The target was a DNA alkylation repair protein from Bacillota.

Target sequence: MLSNEKYVDELVKVYTQPIELAYADWSKNYMRNQFEFLGIRTPLRRKRTKQFFNEFGVPAKENLESIVLALWERSEREYQKAALDLLVKVKEDLTPEDMPWLSSLIVKKSWWDTVDVLSPHIMGHLFTAYPELISQYADQWISDDNIWLQRSALLYQLYYKNKTDEERLFHYIVKRADSEEFFVQKAIGWVLREYAKTNPLAVREFVSLHELKTLSRREALKNL

Starting minibinder sequence: MDYEPGEEPPIRMAAEQLKFEAKKAGKTDEEAKKIVKEWFKKNGFTSPSVKKLIERYLKEIFA

All structures and outcomes described here were computed, and no affinity was measured.

## Design 1: A14S and F45H

Together, A14S and F45H were predicted to boost binding greatly. In the binder's first helix, A14 had made no stable contact, whereas S14 hydrogen-bonded to the backbone of target Y30 and lay against target R32. Loop residue F45 had rested on target W26 and Y30, but H45 only grazed W26. The binder shifted, bringing its W39 and N43 against target Y30. The new hydroxyl may have helped anchor the helix, although neither substitution was tested alone. This design became the parent.

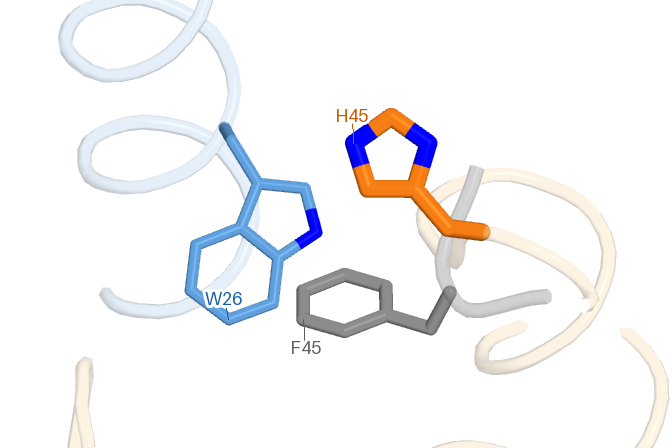
F45H near target W26, with the old binder overlaid on the new pose, the old side chain in gray, the new one in orange and target residues in blue. In every panel, a dashed line is a polar contact in that particular model; the text goes by what most predictions agree on, which may be fewer bonds.

## Design 2: E21R

The calculation strongly disfavored E21R. On the first helix, E21 had formed a salt bridge with target R32, and arginine replaced this attraction with two neighboring positive charges. Repulsion probably explained the accompanying shift, in which binder S14 and N43 lost contacts with target R32 and N29, respectively. E21 was retained.

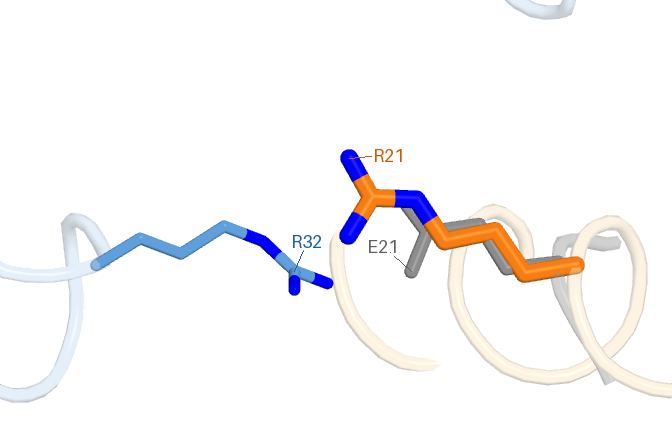
E21R beside target R32.

## Design 3: W39Y and N43G

The second-helix pair W39Y and N43G outperformed the parent in silico. W39 had leaned on target Y30, while Y39 lay against target N29 and R32 and hydrogen-bonded to N29, including its backbone. Glycine gave up the hydrogen bonds from N43 to target W26 and N29, but in the adjusted pose binder H45 bonded to N29 and binder P10 reached target M31. Tyrosine's combination of ring and hydroxyl may have suited this polar patch, or glycine may have made room. Both substitutions were carried forward.

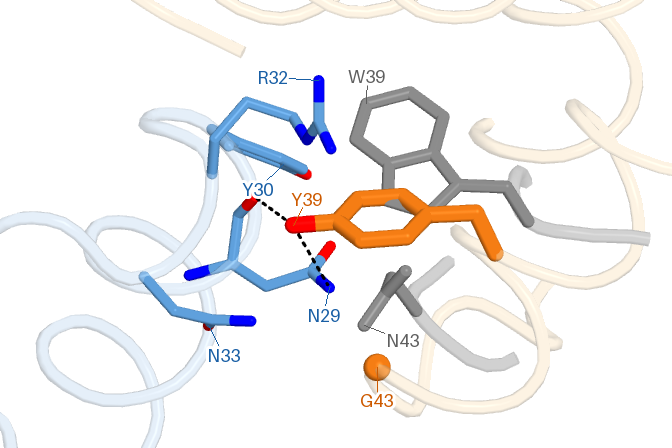
W39Y and N43G with target N29, Y30, R32 and N33.

## Design 4: Q17W and G43N

Combining Q17W with the reversion G43N was predicted to diminish binding sharply. In the first helix, Q17 had hydrogen-bonded to target R32 while nestling against target W111, F182 and F183. Tryptophan kept these neighbors but lost the bond. Although N43 regained a backbone hydrogen bond to target W26, the binder moved and its S14 lost the bond to target Y30. The site may have needed a slimmer, polar residue at 17, but the reversion could also have contributed. Neither change was kept.

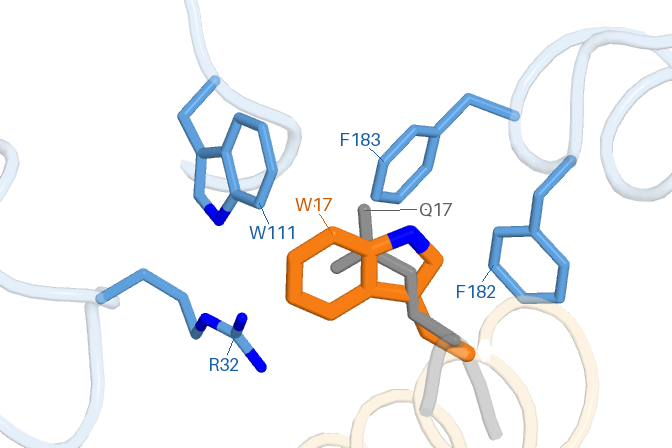
Q17W among target R32, W111, F182 and F183.

## Design 5: D2S and Y39S

With D2S and Y39S, the design underperformed badly in silico. In the binder's N-terminal loop, D2 had hydrogen-bonded to target Y23 and T42 and touched R41, whereas serine merely brushed target T42 and R46. S39 kept a backbone hydrogen bond to target N29 but lacked the ring that had covered N29 and R32. Two sites were thus thinned at once, leaving their shares of the loss unresolved, and the parent stood.

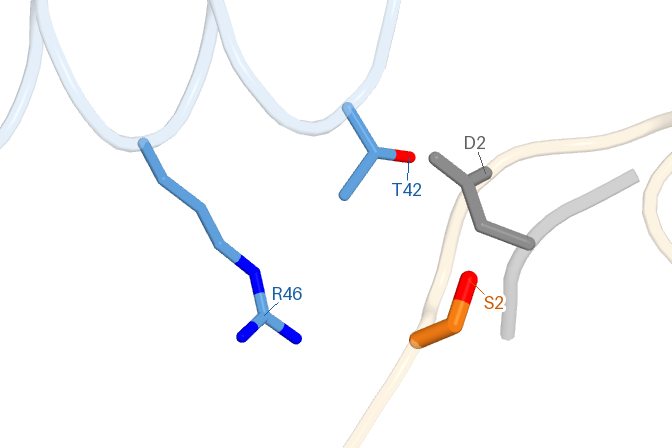
D2S near target T42 and R46, with the old binder overlaid on the new pose.

## Design 6: I61R

I61R, in the third helix, was heavily disfavored by the calculation. I61 had made a backbone hydrogen bond to target R218. Arginine instead formed a salt bridge with target E219, but it also approached the positively charged target K186, and the pose shifted. The new ion pair apparently could not offset that repulsion and the lost bond, so isoleucine stayed.

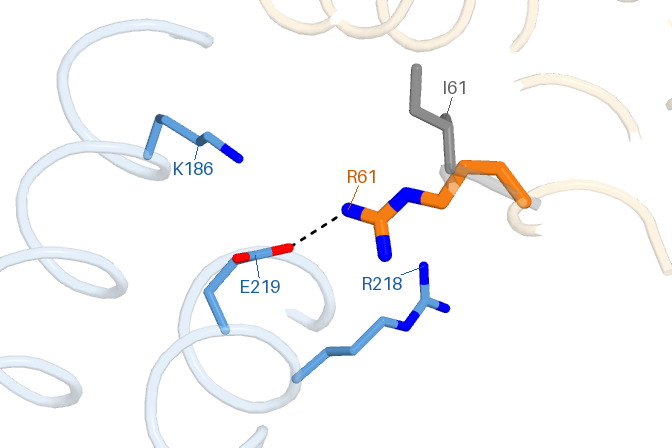
I61R with target K186, R218 and E219.

## Design 7: P10W

A large drop in predicted binding followed P10W. Early in the first helix, P10 had fitted against target M31 and W112, and tryptophan extended this footprint to target S27, Y30 and K81. Elsewhere, binder E4 lost its salt bridge to target R46, and binder S14 left target R32. The broader contact did not explain the result, though the compact, rigid proline may have positioned its neighbors better. It was retained.

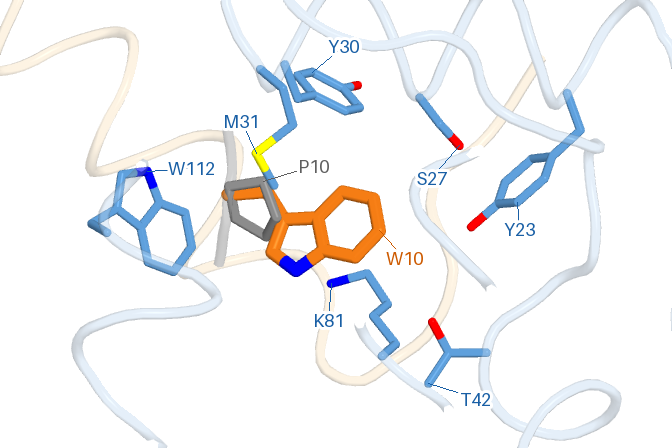
P10W surrounded by target residues including S27, Y30, M31, K81 and W112.

## Design 8: E7D

E7D was predicted to boost binding. At the start of the first helix, E7 had formed a salt bridge with target K81 and touched target W112. The shorter aspartate instead hydrogen-bonded to target Y23 and Y30 and lay against both rings and W26. The binder's N-terminus also rearranged, with M1 meeting target A22, and D2 and E4 engaging target R41. A carboxylate held close to the helix seemed well placed to accept bonds from tyrosine hydroxyls. This design became the new parent.

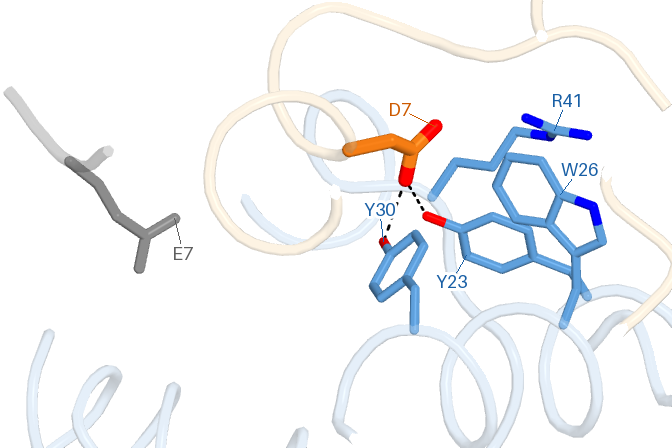
E7D with target Y23, W26, Y30 and R41, with the old binder overlaid on the new pose.

## Design 9: Y39D and H45V

The design carrying Y39D and H45V underperformed in silico. D39 gained a salt bridge with target R32 but surrendered tyrosine's packing and its bond to target N29. By this stage H45 was hydrogen-bonding to target W26 and N29 and resting on W26 and Y30, and valine preserved none of this. The pose changed, and binder M1 left target A22, Y23 and W26. One salt bridge seemed a poor exchange for two rings, and both substitutions were discarded.

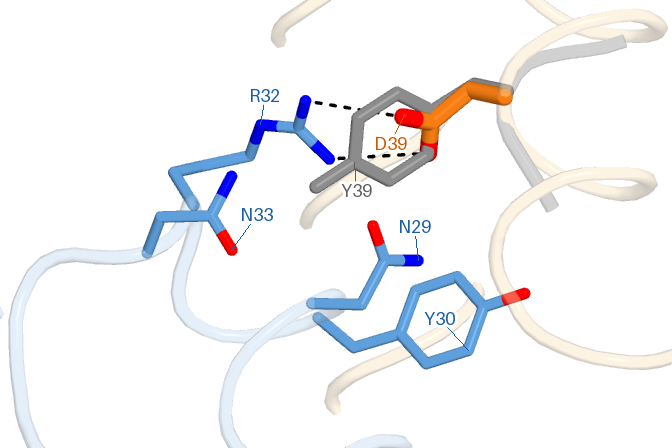
Y39D with target N29, Y30, R32 and N33.

## Design 10: F20M

Binding was predicted to diminish markedly with F20M. From the first helix, F20 had sat against target F182, Q185 and L215. Methionine lost Q185, and the binder moved enough for its D7 to meet target W190 and R193. A flat, rigid ring probably held this largely hydrophobic patch better than a flexible chain. F20 remained in the parent.

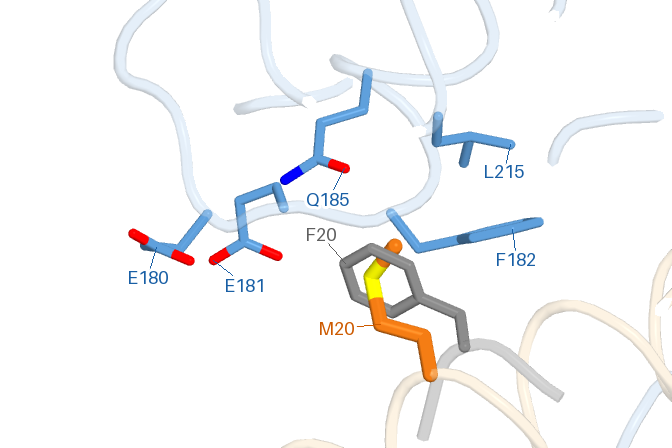
F20M near target E180, E181, F182, Q185 and L215.

## Design 11: Y3D and E4D

The calculation weighed heavily against Y3D with E4D. Position 3 of the N-terminal loop made only glancing contact before and after, but D4 lost the packing that E4 had made on target R41 and P43. The binder shifted, and its M1 again came away from the target. Aspartate may have been too short at position 4, although its effect was not isolated. The parent was unchanged.

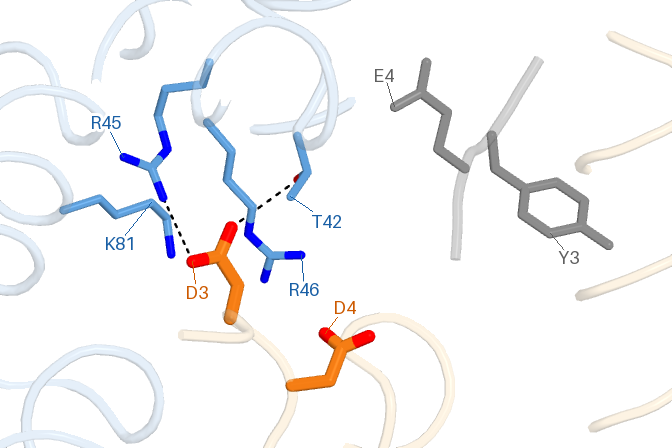
Y3D and E4D near target T42, R45, R46 and K81, with the old binder overlaid on the new pose.

## Design 12: E21M and K24R

E21M and K24R, both in the first helix, fell far short of the parent in silico. R24 preserved lysine's hydrogen bond to the backbone of target E180, while M21 touched target R32 without forming a salt bridge. The pose shifted and binder M1 lost its contacts. Taken with E21R, the result suggested that position 21 needed its negative charge, though K24R could not be cleared. Neither was adopted.

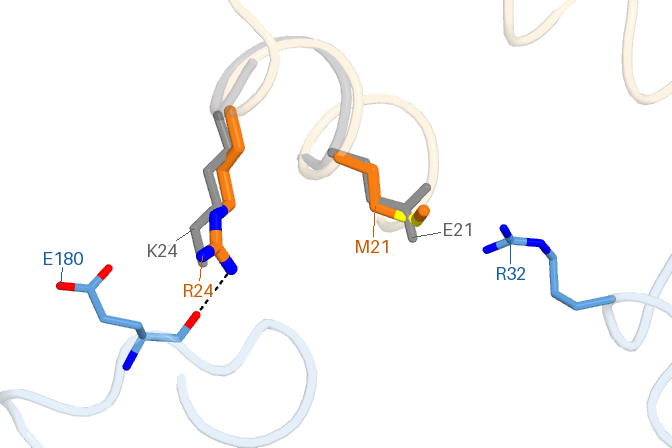
E21M and K24R with target R32 and E180.

## Design 13: K24H

On its own, K24H was disfavored by the calculation. Histidine scarcely reached target E180 and lost the hydrogen bond to its backbone, presumably because it was shorter than lysine. Binder M1 also detached, a distant change that the local contacts did not explain. Lysine was kept.

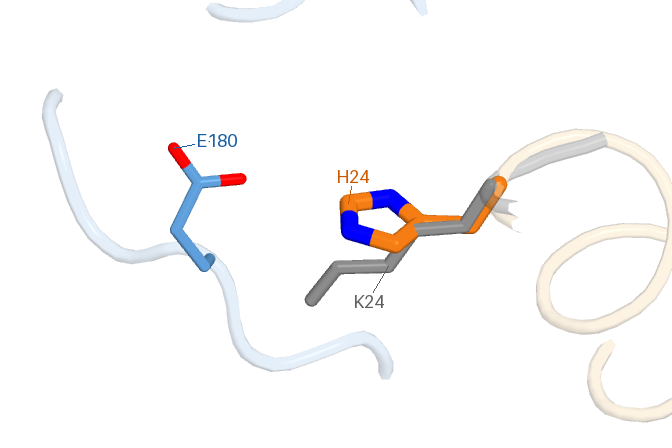
K24H beside target E180.

## Design 14: M1F and I11F

Introducing M1F and I11F was predicted to diminish binding severely. M1 had lain on target A22, Y23 and W26, but F1 moved to target R46 and K81. In the first helix, F11 added target W26 to the Y30 contact of I11, while binder D7 lost its hydrogen bond to target Y23 in the altered pose. Either ring might have disturbed this aromatic patch, and both were dropped.

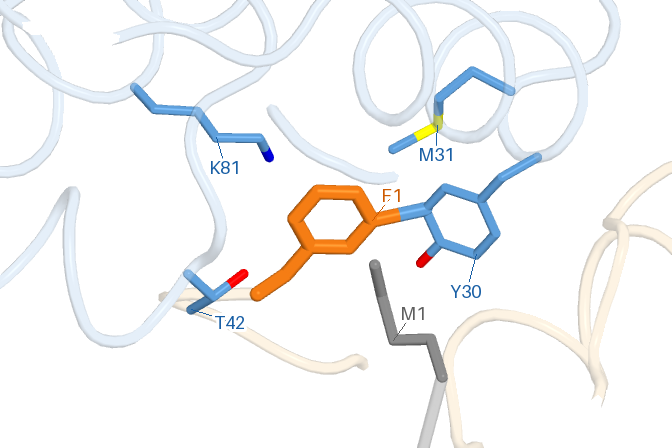
M1F near target Y30, M31, T42 and K81, with the old binder overlaid on the new pose.

## Design 15: Y39N

Y39N underperformed the parent in silico. Asparagine made a backbone hydrogen bond to target N29 but lost tyrosine's packing on N29 and R32. The binder shifted, exchanging its M1 contacts for new ones between its Y3 and target D85, V88 and V117. In line with the serine and aspartate variants, this single substitution suggested that a small polar group could not replace tyrosine, which was retained.

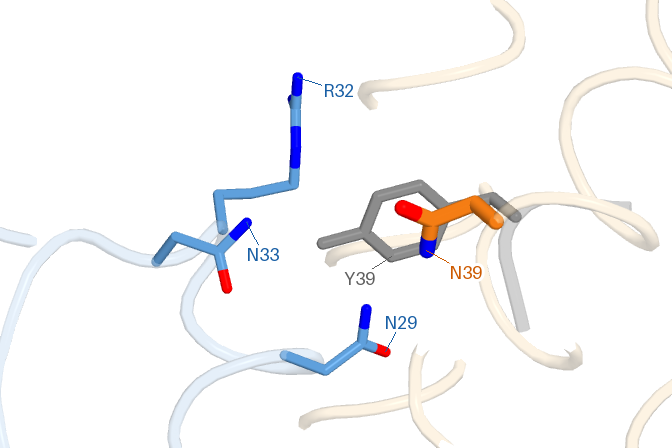
Y39N with target N29, R32 and N33.

## The final design and the target's preferences

Design 8 was the best overall. It carried E7D, A14S, W39Y, N43G and F45H, had a confidently modelled interface and far outperformed the starting binder in silico.

Final sequence: MDYEPGDEPPIRMSAEQLKFEAKKAGKTDEEAKKIVKEYFKKGGHTSPSVKKLIERYLKEIFA

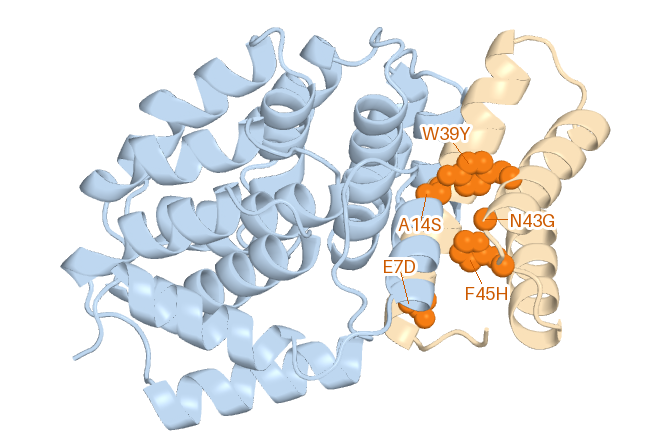
The final complex, with the target in pale blue, the binder in pale orange and side chains differing from the start as orange spheres.

The predictions favored a binder whose first helix linked two aromatic regions of the target. At target Y23, W26 and Y30, they preferred a short carboxylate at binder position 7 and a compact proline at 10, with M1 and H45 adding contacts. At target F182 and its neighbors, they preferred an aromatic ring at 20, accompanied by M13 and Q17. Around target N29 and R32, the favored arrangement was an acid at 21, a tyrosine at 39 and a small hydroxyl at 14, while a long hydrogen-bond donor at 24 reached target E180. Support for S14, Q17, G43, H45 and the N-terminal residues came only from paired substitutions and was less certain.

The calculations argued against positive charges near target R32 or K186, against trimming the rings at binder positions 20 and 39, and against the designs with bulky aromatics at 10, 17, or 1 and 11 together, even where these touched more of the target.